# Mutating an antibody Fv against a Montipora protein

The target is the ecdysteroid-regulated 16 kDa protein-like from Montipora.

Target sequence: MLVKQFALITSAFLAVNLYTAVGIHVHYRNCSSAKPFLADVAYVDVSCPKEPCILRKGTTVSCSIAFIPKKDISRGKLEIYGVLSHFAVPFLKMDACQGHNVHCPMKAGVQSLLKVKMEVKKVYPSLQVLVQLDLRNQLNELVFCVQFPARISQSAFQPQDYHLSDIQMEQ

Starting Fv, with the heavy chain (HC) and light chain (LC) each numbered sequentially: VH: EVQLVESGGGLVKPGGSLKLSCAASGFTISDYSMSWVRQTPEKRLELVAHIKDSVSYYYYPDTVKGRFTISRDNAKNTLYLQMSSLKSEDTAMYYCTRGPSFKNVFEYWGQGTTLTVSS VL: DIVMTQSHKFMSTSVGDRVSITCKASQDVRNYLAWYQQRPGQSPKLLIYSASSRFTGVPDRFTGSGSGTDFTFTISSVQAEDLAVYYCQQDDWEPYTFGGGTKLEIK

The two are predicted to dock like this:
């Protein structure tokens, strides 16, 4: 009886933890760039159950990017955009070496796993977006730049909730 | 309308501690990058802490790292700066600021609260 | 840390004059450069962001230019109320650092 209760509690705990931590490899593309990127990206994981990723307002989304730098990286800057049609809406810019599971300097040829958790704010517009994440080194050179499609939604996905006119342009 | 009101400044001896508060109104602090910027008696401006709540991200320059802690109480819409191991060079006017998370400029400033660290 | 240098601590001018204040970054900050005005006894106020964009409510006489490491802030026709200290600030790399300030005096 005690062993069954312990196993039941342990199984429920593991299931809840596995469910909340489940991520998938998403189909992504590299951004257009005149210069070569300074890393090879191995995969991009997003905490969504399936593609296209639905990012519900009021929830937290996790993203992980595995990459292999081609050169040593002494400082990194993480930038996040939401790309709409032909323009990019800036979201976040911060030091990549603080709180993202990477330690600077990052060594050439050694795989790094960059992690970010982001709250989907209620003030964000409800629409389809191309999520862009880039990493720049201290010389502002692109280490990687990846894009994947997502939908920002209130709760259940509703195509008619899409409002491009609610997006504020930066530039 | 956006308002930021700092309080809690005063006179403290070296090695002492003090907690600053910033009451925010007209907006929700968790939607923005919030910062503490100080102005020294020589009129130099220095970022001392900022928080990007959407990613649970905190930044401190080396001059205050380990001694200062930025925090917030979202229910009270209030930003804090806990300061410890205070030094004479921490003497300054301390401003609470709000800015966007991508462009890290300081769009709105409070009136400031003065910290004096003196024997 | 990126050092922001304003080479002139003081500048003297007259109402109606054109004045330019320079700011140099110790390394590339792209266009992530802001300008602030601090009038006597007041808190700093954002005037220019992204090197050349005026913040809400800022008069047309205030302009900014430059990119990379070299930036200029210009007042096209100085007014009496422009007596202040002007600071540049880079917002590309943490810590987001300020210049030492340039005090504009109106004679």
């Amino acid at each position: 009886m005690l062993v069954k209760q312990f196993a039941l509690i342990t199984s429920a705990f593991l299931a809840v933890n596995l469910y909340t931590a489940v991520g998938i490899h998403v189909h992504y593309r590299n951004c257009s760039s005149a210069k070569p990127f300074l890393a090879d990206v191995a995969y991009v994981d997003v905490s969504c159950p399936k593609e296209p990723c639905i990012l519900r307002k009021g929830t937290t989304v996790s993203c992980s990017i595995a990459f292999i730098p081609k050169k040593d990286i002494s400082r990194g800057k993480l930038e996040i955009y939401g790309v709409l049609s032909h323009f990019a809406v800036p979201f976040l810019k911060m030091d990549a070496c603080q709180g993202h599971n990477v330690h600077c300097p990052m060594k050439a040829g050694v795989q790094s796993l960059l992690k970010v958790k982001m709250e989907v704010k209620k003030v964000y517009p409800s629409l389809q977006v191309l999520v862009q994440l880039d990493l720049r080194n201290q010389l502002n050179e692109l280490v990687f730049c990846v894009q994947f499609p997502a939908r920002i939604s209130q709760s259940a996905f509703q195509p008619q909730d899409y409002h491009l006119s609610d997006i504020q342009m930066e530039q | 309308e956006v308002q930021l009101v700092e309080s809690g400044g005063g006179l403290v001896k070296p090695g002492g501690s003090l907690k600053l508060s910033c009451a925010a109104s007209g907006f929700t602090i968790s939607d923005y990058s919030m910062s503490w910027v100080r102005q020294t008696p020589e009129k130099r401006l220095e970022l001392v802490a900022h928080i990007k709540d959407s990613v649970s991200y905190y930044y401190y320059p080396d001059t205050v790292k380990g001694r200062f802690t930025i925090s917030r109480d979202n229910a009270k819409n209030t930003l804090y700066l806990q300061m410890s191991s205070l030094k004479s060079e921490d003497t300054a006017m301390y401003y609470c600021t709000r800015g966007p998370s991508f462009k890290n400029v300081f769009e709105y400033w409070g009136q400031g609260t003065t910290l004096t660290v003196s024997s | 840390d990126i050092v922001m240098t304003q080479s002139h601590k003081f500048m003297s001018t007259s109402v109606g004059d054109r004045v330019s204040i320079t700011c140099k970054a110790s390394q590339d900050v792209r266009n992530y450069l802001a300008w602030y005005q601090q009038r006597p006894g007041q808190s700093p106020k954002l005037l220019i962001y992204s090197a050349s964009s005026r913040f809400t409510g800022v008069p047309d006489r205030f302009t900014g230019s430059g990119s990379g490491t070299d930036f200029t802030f210009t007042i096209s026709s100085v007014q009496a109320e422009d007596l202040a200290v002007y600071y540049c600030q880079q917002d590309d790399w943490e810590p987001y650092t300020f210049g030492g300030g340039t005090k504009l005096e109106i004679k």

Every structure and outcome here is a computational prediction, and none comes from an assay.

## 1. HC S54R

With HC S54R, the Fv is far less likely to bind, by the model. In the parent sequence, this CDR-H2 serine forms a backbone-to-backbone hydrogen bond with target E119. The mutant has no reliable predicted pose, so the cause is uncertain, but a long, positive arginine may fit poorly so near target K121.

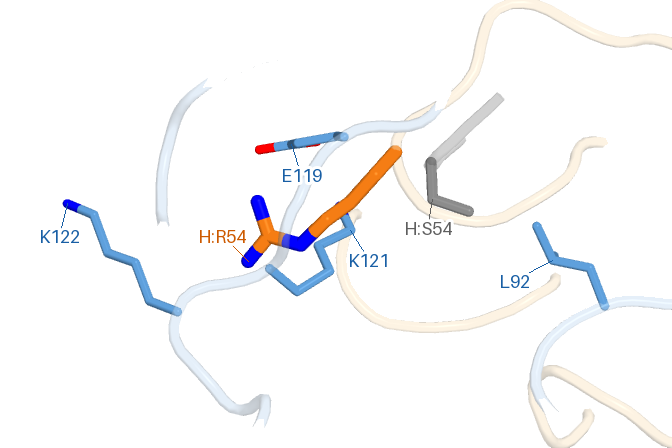
HC S54R overlaid on the parent's pose near target L92, E119, K121 and K122, with the old side chain gray, the new one orange and target residues blue. In every panel, a dashed line is a polar contact in that particular model; the text follows the consensus of the predictions, so the two can differ.

## 2. HC Y58P

HC Y58P ranks worse than the parent sequence. The tyrosine only grazes target Q98, and the proline makes no consistent contact. The larger changes are elsewhere in CDR-H2: HC V55 and Y57 leave target M94, and HC S54 swaps its backbone pairing with target E119 for a different hydrogen bond to that residue. Proline's constrained backbone probably shifts the loop.

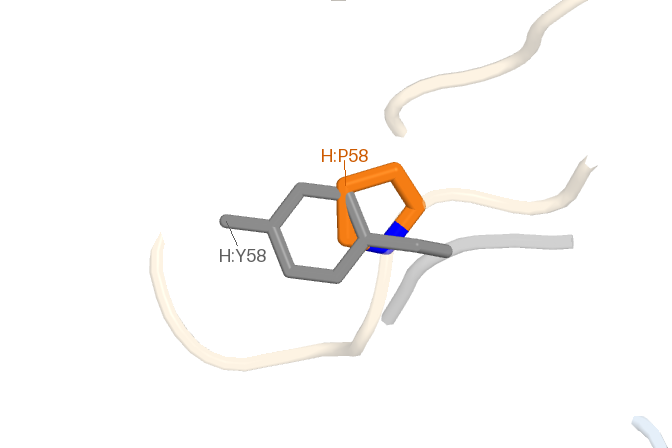
HC Y58P, with no target residue close enough to draw.

## 3. HC F102M + LC D28N

The pair HC F102M + LC D28N is less likely to bind, by the model. In CDR-H3, F102 lies against target E79, Y81 and P90 through K93, and its backbone hydrogen-bonds to K93. Methionine keeps only target F91. In CDR-L1, the hydrogen bond from D28 to target N140 fades to a marginal contact. Either mutation could be responsible.

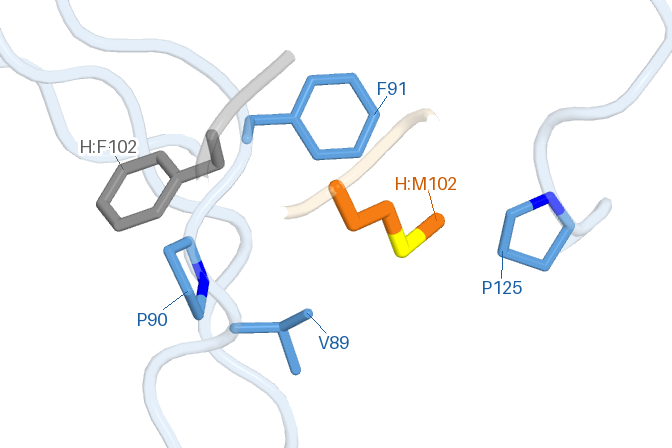
HC F102M near target V89, P90, F91 and P125, with the old binder overlaid on the new pose.

## 4. HC Y59R

HC Y59R leaves the ranking about where it was. Where the CDR-H2 tyrosine brushes target Q98, arginine rests against it and hydrogen-bonds to its backbone. However, HC V55 loses target M118, and HC F102 loses its backbone bond to target K93. The gains and losses may cancel, and the parent sequence stays.

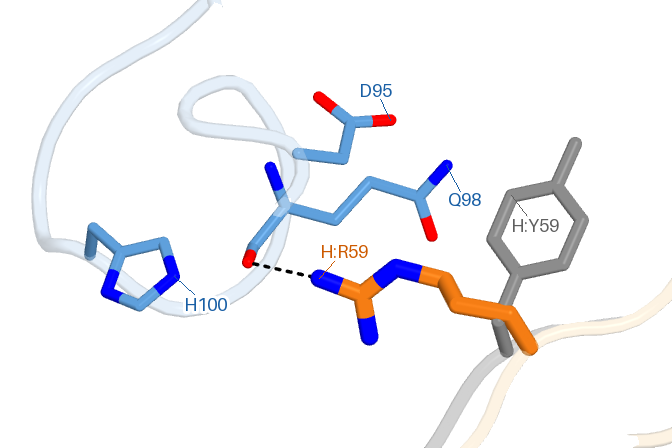
HC Y59R beside target D95, Q98 and H100.

## 5. HC S54Q + HC F102I

Together, HC S54Q + HC F102I rank worse. Glutamine preserves the backbone pairing with target E119, reaches target L92 and M118, and hydrogen-bonds to target Y124. Isoleucine retains only target P90 and F91 from the phenylalanine's patch, and LC D28 loses its bond to target N140. Those losses may outweigh the glutamine's gains, though the two mutations cannot be judged separately.

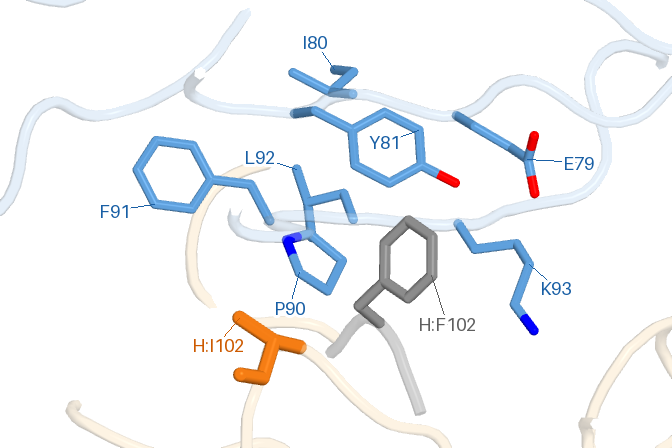
HC F102I with target E79, I80, Y81 and P90 through K93.

## 6. LC Y32F + LC W93S

Predicted binding becomes far less likely with LC Y32F + LC W93S, and the model cannot place the Fv with confidence. In the parent sequence, Y32 in CDR-L1 leans on target K93, while W93 in CDR-L3 covers target R75, G76, K77, N137, Q138 and N140. Y32F removes just a hydroxyl, whereas W93S removes a broad ring system. The tryptophan is the likelier cause, but neither is tested alone.

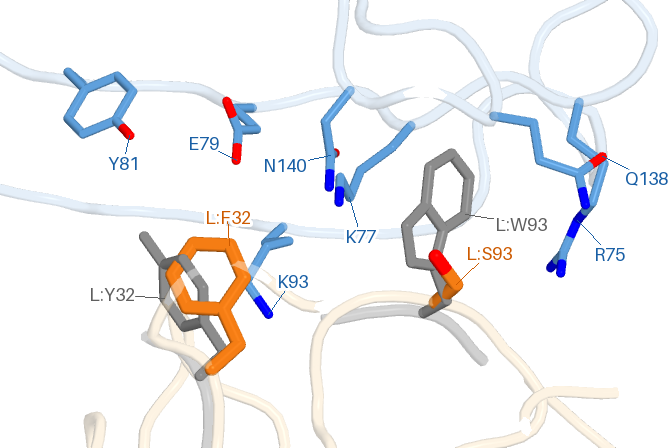
LC W93S and LC Y32F overlaid on the parent's pose, near target R75, K77, E79, Y81, K93, Q138 and N140.

## 7. HC F102M + LC E94M

HC F102M + LC E94M ranks far worse. HC M102 sits on target V89, P90 and F91, away from K93. LC M94, in CDR-L3, keeps its backbone bond to target R75 and removes a like-charge pairing with target D95, but loses the hydrogen bond to D95's backbone. HC V55 also slides from target M94 and M118 to K117. The interface appears to shift, and neither mutation can be singled out.

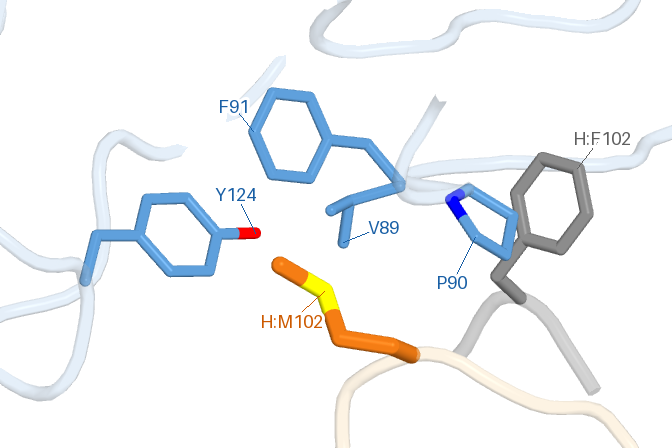
HC F102M near target V89, P90, F91 and Y124, with the old binder overlaid on the new pose.

## 8. HC D53Q

HC D53Q makes the Fv more likely to bind, by the model, and this candidate becomes the parent sequence. The CDR-H2 aspartate skims target E119 and K121. Glutamine instead lightly touches target F91, L92 and Y124, and HC S101 gains contact with L92. Such faint contacts explain little, but a neutral amide may suit this partly hydrophobic surface better than an acid near E119.

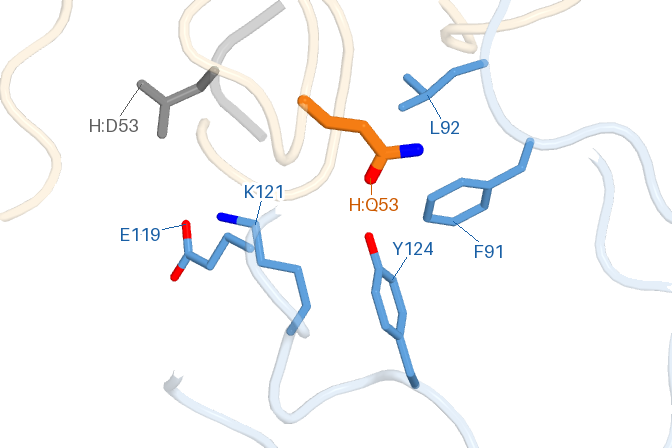
HC D53Q among target F91, L92, E119, K121 and Y124.

## 9. HC S30T + LC R30F

The ranking is far worse for HC S30T + LC R30F, which yields no dependable pose. In the parent sequence, S30 in CDR-H1 hydrogen-bonds to target K121. LC R30, in CDR-L1, forms a salt bridge with target E79 and contacts N140, despite the positive target K77 and R136 nearby. Phenylalanine cannot replace that salt bridge, a plausible cause, although the threonine may contribute too.

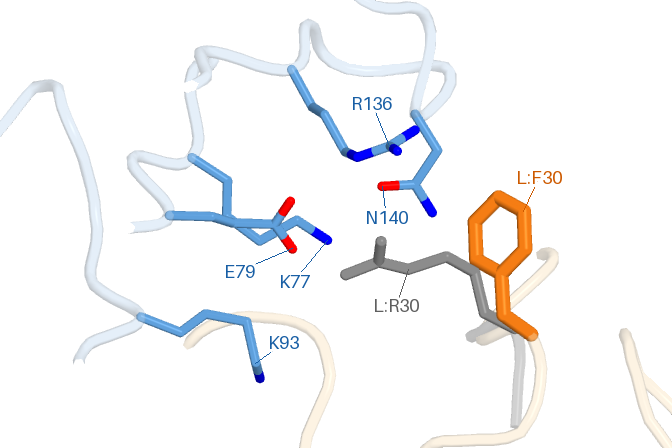
LC R30F overlaid on the parent's pose, near target K77, E79, K93, R136 and N140.

## 10. HC S54A + HC N104D

HC S54A + HC N104D ranks better, and both mutations carry forward. In CDR-H3, a glancing contact between N104 and target K93 becomes a salt bridge. Alanine keeps the backbone pairing with target E119 but gives up the serine's hydrogen bond to target Y124, which HC Q53 now supplies.

HC K52 and V55 gain contact with target L92, while HC S101 loses L92 and K93 and HC F102 leaves target E79. The salt bridge is an appealing explanation, but the candidate does not isolate it.

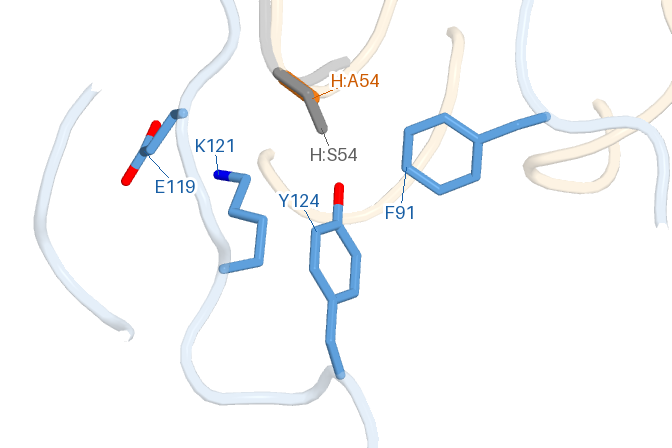
HC S54A beside target F91, E119, K121 and Y124.

## 11. HC Q53Y

By the model, HC Q53Y is less likely to bind than the parent sequence. Tyrosine trades the glutamine's hydrogen bond to target Y124 for packing against K121 and Y124. Elsewhere, HC Y57 loses target Q98, and LC E94 sits closer to the like-charged target D95. A flexible amide seems to fit here better than a bulky ring.

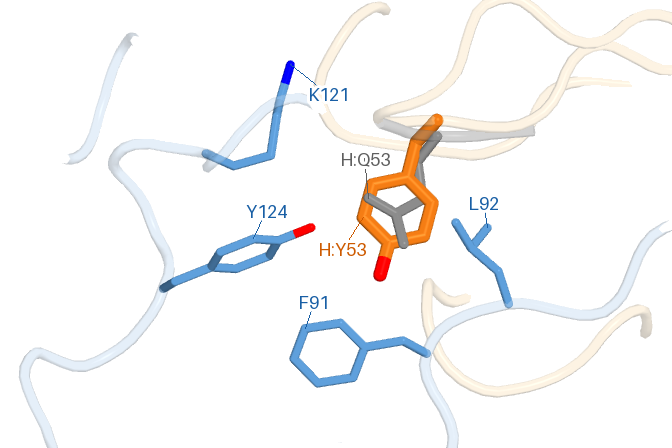
HC Q53Y among target F91, L92, K121 and Y124.

## 12. HC V55I

HC V55I ranks about the same and is not kept. Valine nestles against target L92, M94 and M118, while isoleucine keeps L92 and M94 but loses M118. This hydrophobic patch appears to accept either branched side chain, with no reward for the extra carbon.

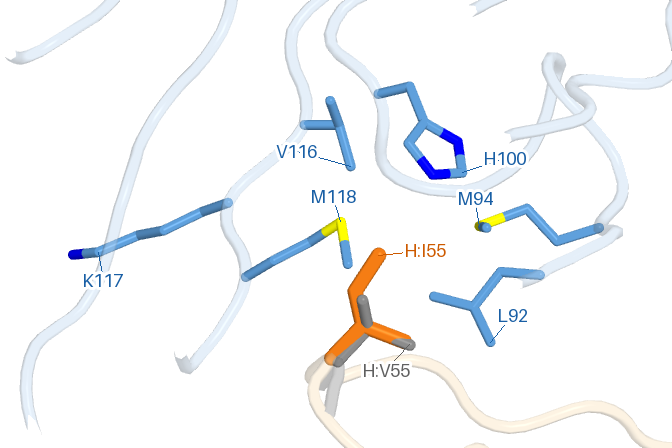
HC V55I with target L92, M94, H100 and V116 through M118.

## 13. HC S101P

The model rates HC S101P about level with the parent sequence, which stays. Serine and proline both make only faint contact with target F91, and a distant hydrogen bond appears between LC Q27 and the backbone of target Q138. This CDR-H3 position seems to tolerate proline while offering it little to do.

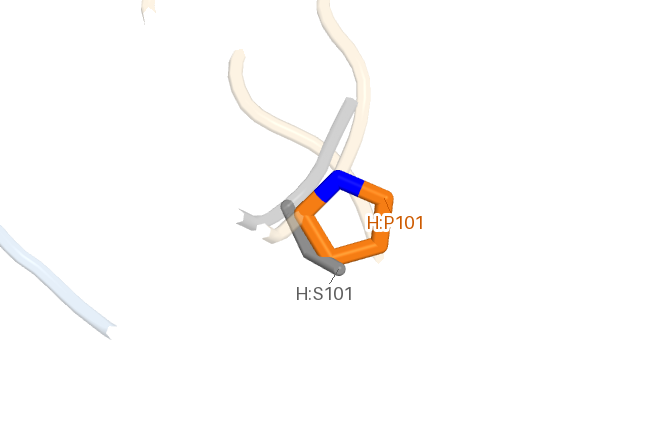
HC S101P, with no target residue close enough to draw.

## 14. HC F102G + LC Y96F

HC F102G + LC Y96F ranks better, and both mutations are kept. By now, F102 in the parent sequence contacts only target P90, so the ring has little packing to lose. Glycine forms a backbone-to-backbone hydrogen bond with target F91, perhaps because it lets CDR-H3 approach more closely. LC position 96, in CDR-L3, just grazes target K93 with either residue, and LC E94 moves near target D95. The new bond may explain the gain, but Y96F could share the credit.

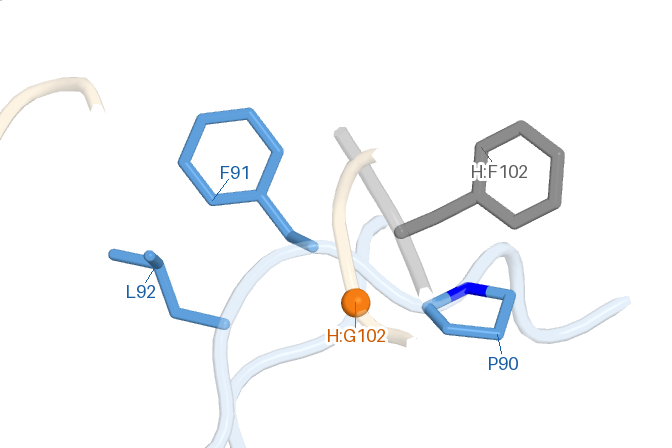
HC F102G beside target P90, F91 and L92.

## What this target wants from a binder

The best design carries HC D53Q + HC S54A + HC F102G + HC N104D + LC Y96F. It ranks far better than the start, with a confidently predicted interface.

Final sequence: VH: EVQLVESGGGLVKPGGSLKLSCAASGFTISDYSMSWVRQTPEKRLELVAHIKQAVSYYYYPDTVKGRFTISRDNAKNTLYLQMSSLKSEDTAMYYCTRGPSGKDVFEYWGQGTTLTVSS VL: DIVMTQSHKFMSTSVGDRVSITCKASQDVRNYLAWYQQRPGQSPKLLIYSASSRFTGVPDRFTGSGSGTDFTFTISSVQAEDLAVYYCQQDDWEPFTFGGGTKLEIK

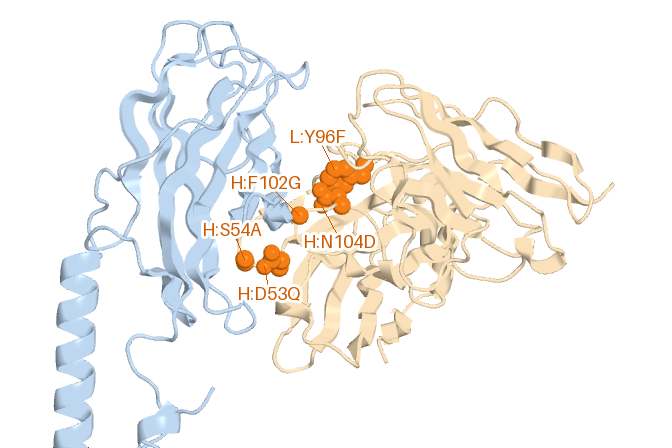
The whole final complex, with the target pale blue, the binder pale orange and the side chains that differ from the start as orange spheres.

The predictions favor a binder that surrounds target K93, with an acid at HC 104, an aromatic ring at LC 32 and the backbone of LC D91. Backbone pairing also matters in the model, with small residues at HC 54 and HC 102 meeting target E119 and F91.

In CDR-H2, they favor an amide at HC 53 for target Y124, a branched hydrophobic residue at HC 55 for the L92 and M94 patch, and HC Y57 along target M94, D95, Q98 and H100. HC S30 and D31 hold target K121. On the light chain, the best design retains W93 across the target's R75–K77 and N137–N140 stretches, R30 paired with target E79, D92 paired with target K77, and D28 bonded to target N140.

The predictions argue against arginine at HC 54, proline at HC 58 and tyrosine at HC 53. Methionine or isoleucine at HC 102, and replacements of LC D28, R30, W93 or E94, also appear only in candidates that rank worse, though always alongside another mutation, so those warnings are less certain.